The integrase surface covered by this nanobody consisted of a helical face, mixing hydrophobic and charged side chains, and a neighboring loop with exposed backbone.

Target sequence: MLDDASNTPPQYVIELRAWISDWYDHAFKVGYVYPPFALDAAIADRLEGYFQAGLTPAEGAIAFFGLVH

Starting nanobody: EVQLVESGGGLVQAGGSLRLFCAASGFTVSTYVMAWLRQAPGKRREWVADISRKELIFYADSVKDRFTISRDNAKNTVSLQMNSLKPEDTAIYFCARSEDPSNYPGWPDEGYYAYWGQGTQVTVSS

At the start, the binder's CDR2 loop paired with the backbone of target Phe37 and Leu39, while CDR3 lay against the helix. Numbering runs sequentially along each chain. All structures and binding changes here were computational predictions, not experimental observations. Each variant was built on the best design so far, called the parent.

## Variant 1: position 107

Binder Trp107, which rested against target Val13, was mutated to Leu. The predicted outcome was a gain of affinity, and this became the parent. Leu107 sat against target Ile14, while binder Asn103 lost its hydrogen bond to Ser21. The smaller side chain may have let CDR3 settle differently.

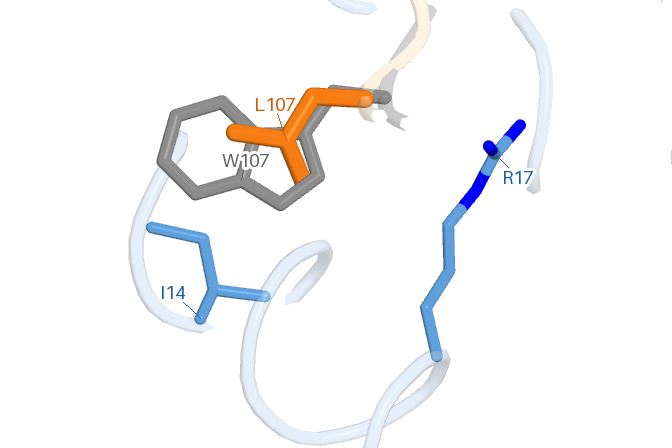
Trp107 to Leu near target Ile14 and Arg17, with the old side chain gray, the new one orange and target residues blue. These views use one predicted model apiece and draw its polar contacts as dashes; the discussion ignores those that don't recur across predictions.

## Variant 2: positions 54 and 58

Lys54 to Ser came with Phe58 to Asp. Lys54 had a salt bridge to target Asp25 and a backbone hydrogen bond to Tyr24; Phe58 touched target Leu2, Arg17 and Ile20. The pair badly hurt modelled binding, leaving no reliable pose. Losing the salt bridge or putting charge beside hydrophobic residues could each have been responsible.

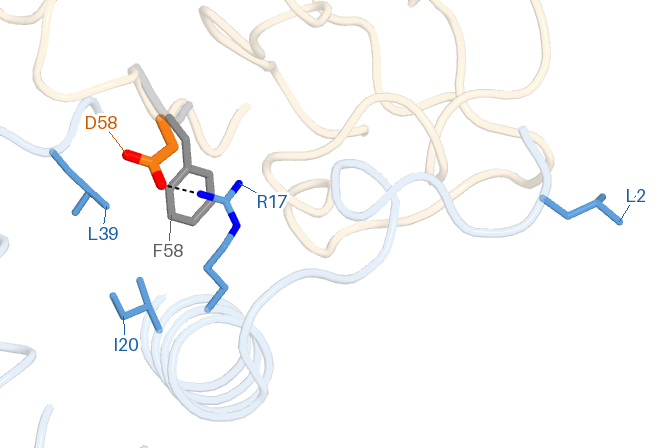
Phe58 to Asp among target Leu2, Arg17, Ile20 and Leu39.

## Variant 3: positions 58 and 108

Phe58 to Leu altered the same patch, while Pro108 to Glu replaced a ring touching target Asp3, Val13 and Arg17. With both in place, the binder was predicted to fall far short of the parent. No dependable pose emerged, perhaps because both rings had helped enclose Arg17.

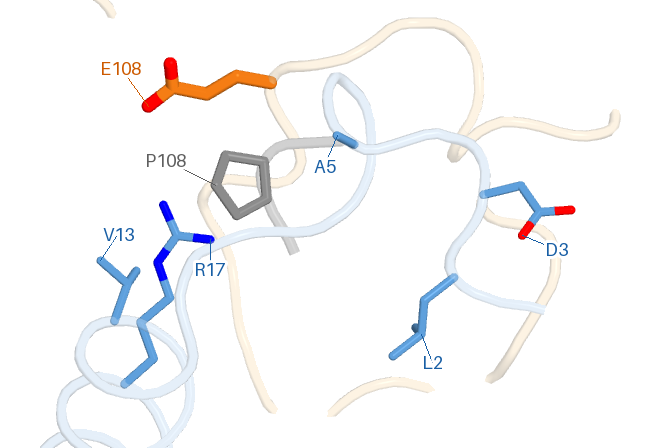
Pro108 to Glu near target Asp3, Val13 and Arg17.

## Variant 4: position 53

Arg53 to Pro changed a CDR2 residue with no lasting target contact. The prediction suggested a neutral change, and the parent stayed. Proline made no lasting contact either, which probably explains the indifference.

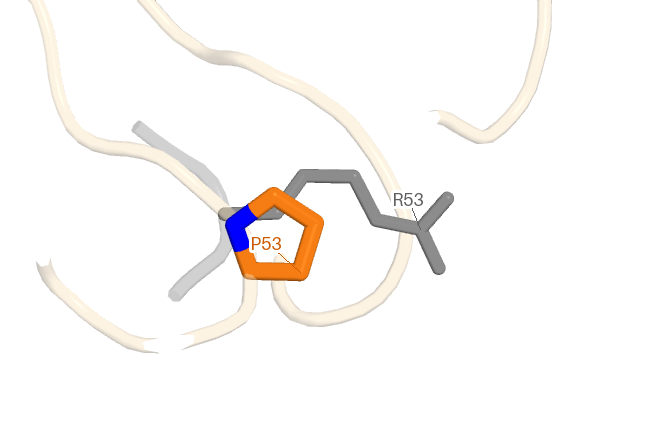
Arg53 to Pro, with no target residue close enough to show.

## Variant 5: positions 54 and 107

Lys54 to Arg changed the partner of target Tyr24 and Asp25, and Leu107 to Trp restored the original residue beside target Ile14. Predicted affinity went down. Arg54 kept the salt bridge and reached target Phe28, and Trp107 still touched Ile14, so the contacts offered little explanation. Variant 1 makes tryptophan the likelier cause.

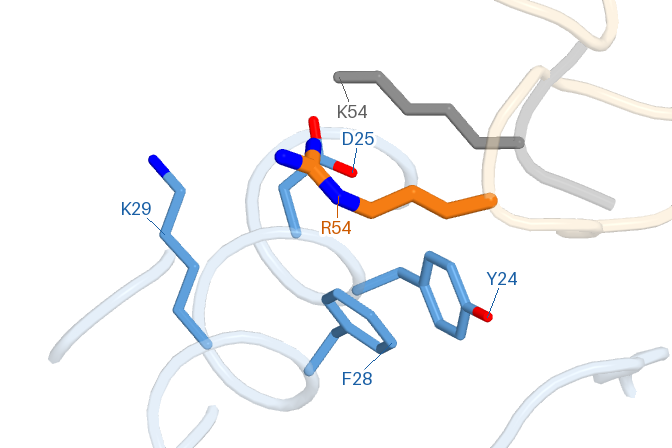
Lys54 to Arg near target Tyr24, Asp25 and Phe28.

## Variant 6: positions 50, 56 and 58

This variant combined Asp50 to Tyr, Leu56 to His and Phe58 to Tyr. Asp50 had formed a salt bridge with target Arg17, which Phe58 also touched, and Leu56 had met target Ile20, Ser21 and Tyr24. The set was a large loss for computed binding, with no trustworthy pose. A missing charge pair and added polarity on hydrophobic surface were both plausible causes.

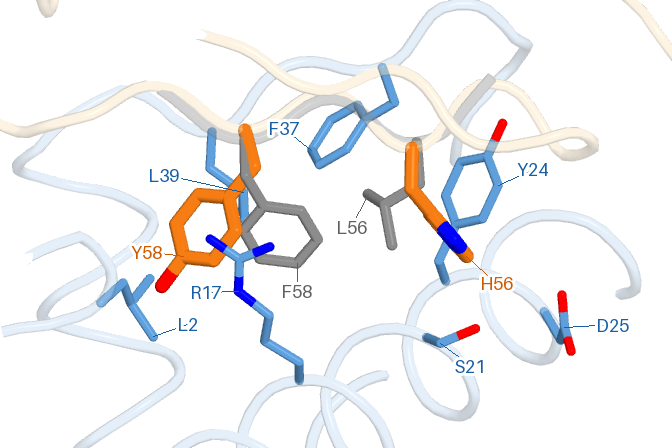
Leu56 to His and Phe58 to Tyr near target Leu2, Arg17, Ser21 and Tyr24.

## Variant 7: positions 55 and 56

Glu55 to Tyr accompanied Leu56 to Ile. Glu55 had lain against target Pro35 and Pro36 and paired backbones with Phe37, while Leu56 faced the helix. A steep loss of affinity was predicted, and the binder's placement became uncertain. Either a bulky ring or branching near the backbone might have disturbed the pairing.

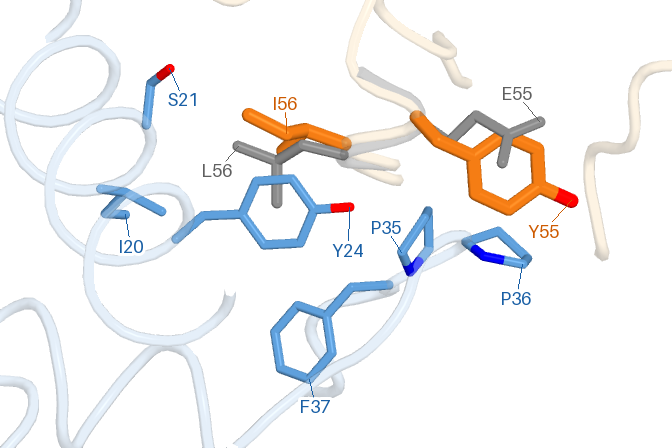
Glu55 to Tyr and Leu56 to Ile near target Tyr24, Pro35, Pro36 and Phe37.

## Variant 8: positions 57, 103 and 105

The mutations were Ile57 to Asp, Asn103 to Ser and Pro105 to Ile. Ile57 had covered target Ala38 and paired backbones with Phe37 and Leu39. Asn103 had grazed target Ser21, and Pro105 had touched Arg17 and Ser21. Together they severely harmed predicted binding, and no convincing pose remained. Charge beside Ala38 was a suspect, though never tested alone.

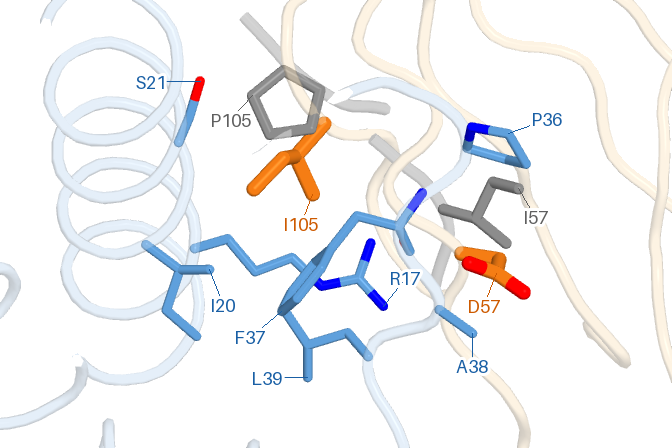
Ile57 to Asp and Pro105 to Ile with target Arg17, Ser21, Phe37 and Ala38.

## Variant 9: positions 56, 104 and 106

Leu56 to Phe, Tyr104 to Trp and Gly106 to Gln all faced the target helix. Leu56 had touched Ile20, Ser21 and Tyr24 there, Tyr104 had touched Ala18, and Gly106 had made a backbone hydrogen bond to Arg17. The modelled binder greatly underperformed the parent and could not be placed reliably. The added bulk may have crowded the interface.

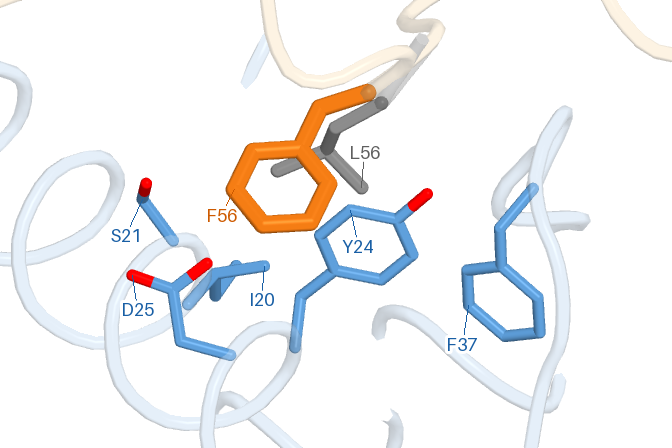
Leu56 to Phe near target Ile20, Ser21 and Tyr24.

## Variant 10: position 58

Phe58 to Gly removed the side chain lying against target Leu2, Arg17 and Ile20. This was expected to be a far worse binder. No credible pose survived the single mutation, suggesting that Phe58 was an anchor, although glycine may also have loosened the backbone.

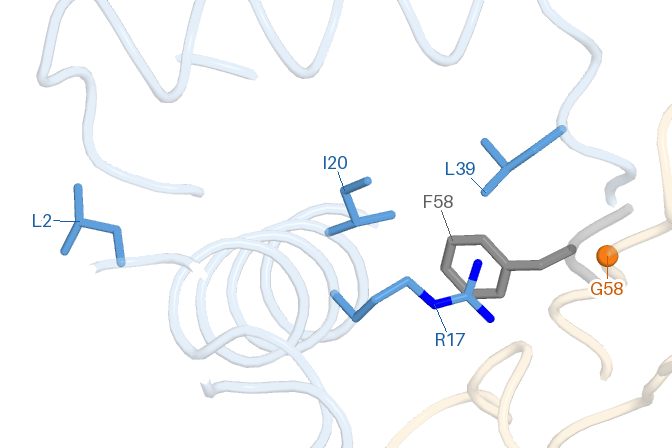
Phe58 to Gly among target Leu2, Arg17, Ile20 and Leu39.

## Variant 11: positions 58, 103 and 104

Phe58 to Leu returned at that patch, with Asn103 to Gln beside target Ser21 and Tyr104 to His at target Ala18. Computed affinity dropped. His104 gained a hydrogen bond to Ser21, Gln103 made no stable contact, and Leu58 touched target Leu2 and Leu39 but missed Arg17 and Ile20. Binder Pro105 also left Arg17, so poorer packing there may have outweighed the new bond.

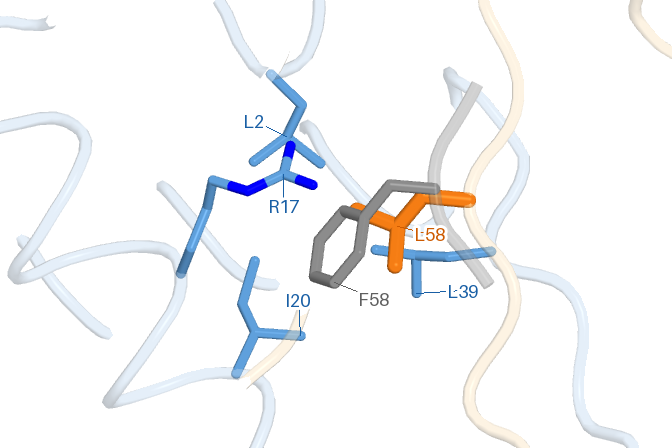
Phe58 to Leu among target Leu2, Arg17, Ile20 and Leu39.

## Variant 12: positions 105 and 112

Pro105 to Val was paired with Tyr112 to Phe. Pro105 had touched target Arg17 and Ser21, while Tyr112 had no persistent contact. The pair was a gain for predicted binding and was carried forward. Val105 kept those contacts and Phe112 stayed clear. Binder Leu107 now reached Arg17, although Tyr104 left Ala18 and Lys54 packed less against Asp25. CDR3 may have refitted around the arginine, but neither mutation was isolated.

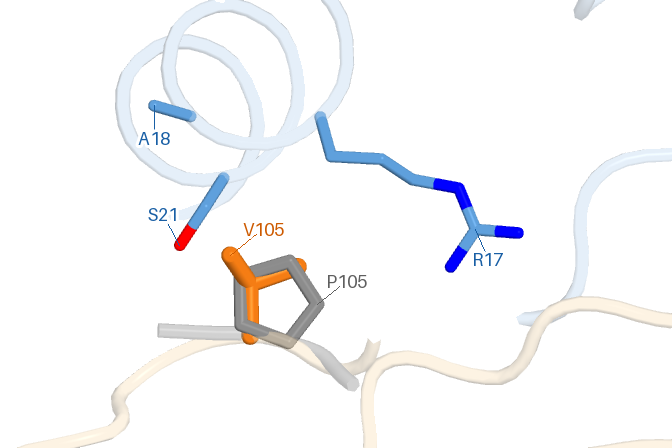
Pro105 to Val near target Arg17, Ala18 and Ser21.

## Variant 13: positions 57, 106 and 108

Ile57 to Leu, at the target loop around Ala38, joined Gly106 to Ala and Pro108 to Leu. Gly106 had hydrogen-bonded to target Arg17, and Pro108 had touched Val13 and Arg17. The prediction was a large loss of affinity, without a well-defined pose. Glycine and proline have unusual backbone preferences, so replacing them may have reshaped CDR3.

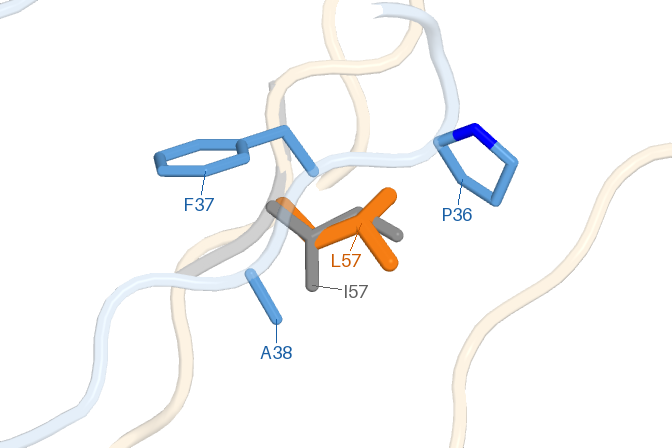
Ile57 to Leu beside target Pro36, Phe37 and Ala38.

## Variant 14: positions 53, 101 and 109

Arg53 to Pro, Pro101 to Ser and Asp109 to Phe changed residues without consistent target contacts. The combination helped modelled binding and became the parent. The new residues made no consistent contacts either, leaving the gain unexplained. Arg53 to Pro alone had been about neutral in an earlier parent.

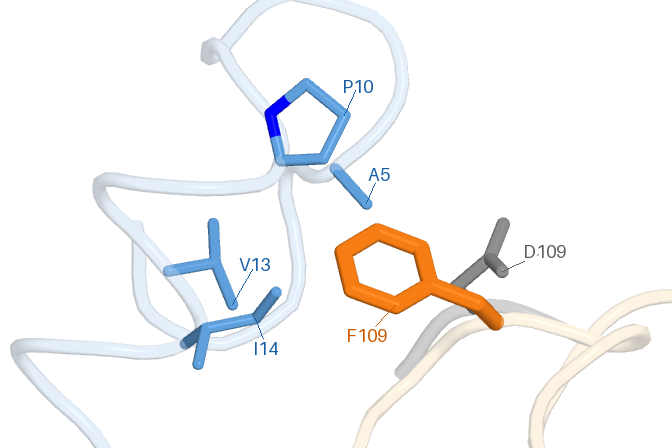
Asp109 to Phe with target Pro10, Val13 and Ile14.

## Variant 15: positions 105 and 108

Val105 to Asp and Pro108 to Leu both replaced residues resting on target Arg17. With these in place, predicted binding trailed the parent's by a wide margin. Asp105 kept only target Ser21, and Leu108 lost Val13. Binder Trp47 and Leu107 also lost their packing on the helix. Hydrophobic fit around Arg17 apparently mattered more than another opposite charge.

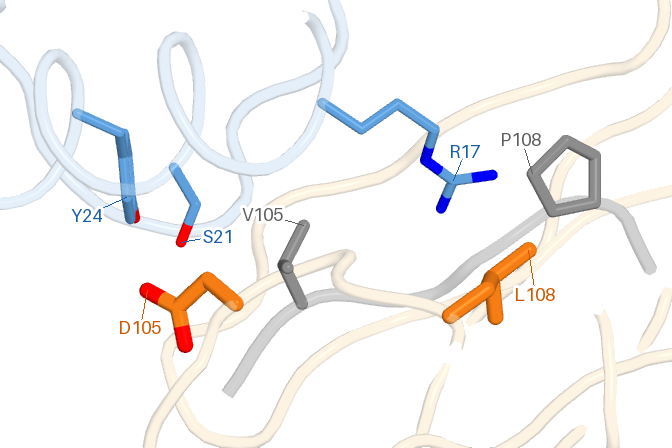
Val105 to Asp and Pro108 to Leu with target Arg17, Ser21 and Tyr24.

## Variant 16: positions 59 and 106

Tyr59 to Trp came with Gly106 to Tyr. Tyr59 had brushed target Ala38, and Gly106 had hydrogen-bonded to Arg17. The calculation pointed to a much worse binder. Trp59 settled onto Ala38 and CDR2 gained contact with the target loop, but Tyr106 lost the hydrogen bond, and binder Leu56 and Val105 left Ser21. Gains at the loop seemingly could not offset losses at the helix.

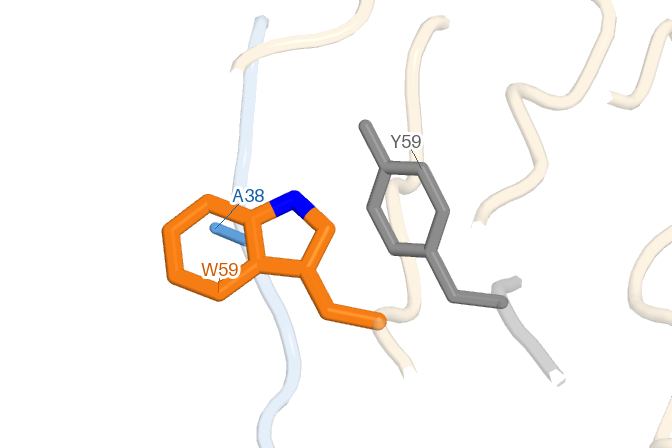
Tyr59 to Trp beside target Ala38.

## What this target wants

The best design was variant 14, predicted to bind far better than the start. It carried Arg53 to Pro, Pro101 to Ser, Pro105 to Val, Trp107 to Leu, Asp109 to Phe and Tyr112 to Phe.

Final nanobody: EVQLVESGGGLVQAGGSLRLFCAASGFTVSTYVMAWLRQAPGKRREWVADISPKELIFYADSVKDRFTISRDNAKNTVSLQMNSLKPEDTAIYFCARSEDSSNYVGLPFEGFYAYWGQGTQVTVSS

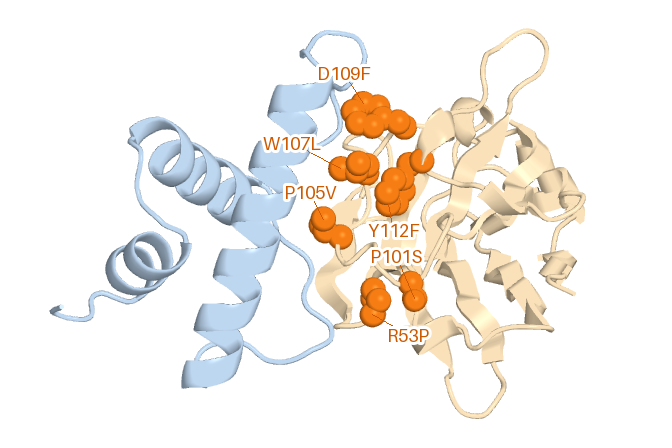
The final complex, with the target pale blue, the binder pale orange and mutated side chains as orange spheres.

The predictions favored a binder that surrounded target Arg17, with a negative charge from Asp50, a backbone hydrogen bond from Gly106, and hydrophobic packing from Trp47, Phe58, Val105, Leu107 and Pro108. Alongside, binder Glu55 and Ile57 paired backbones with target Phe37, Leu56 covered target Ser21 and Tyr24, and Lys54 offered a positive charge to target Asp25.

The clearest preferences were for leucine over tryptophan at binder position 107 and for keeping phenylalanine at 58. Less certainly, since these mutations came in groups, the predictions argued against replacing Leu56, Gly106 or Pro108, and against putting acidic side chains at the hydrophobic positions 57, 58, 105 and 108.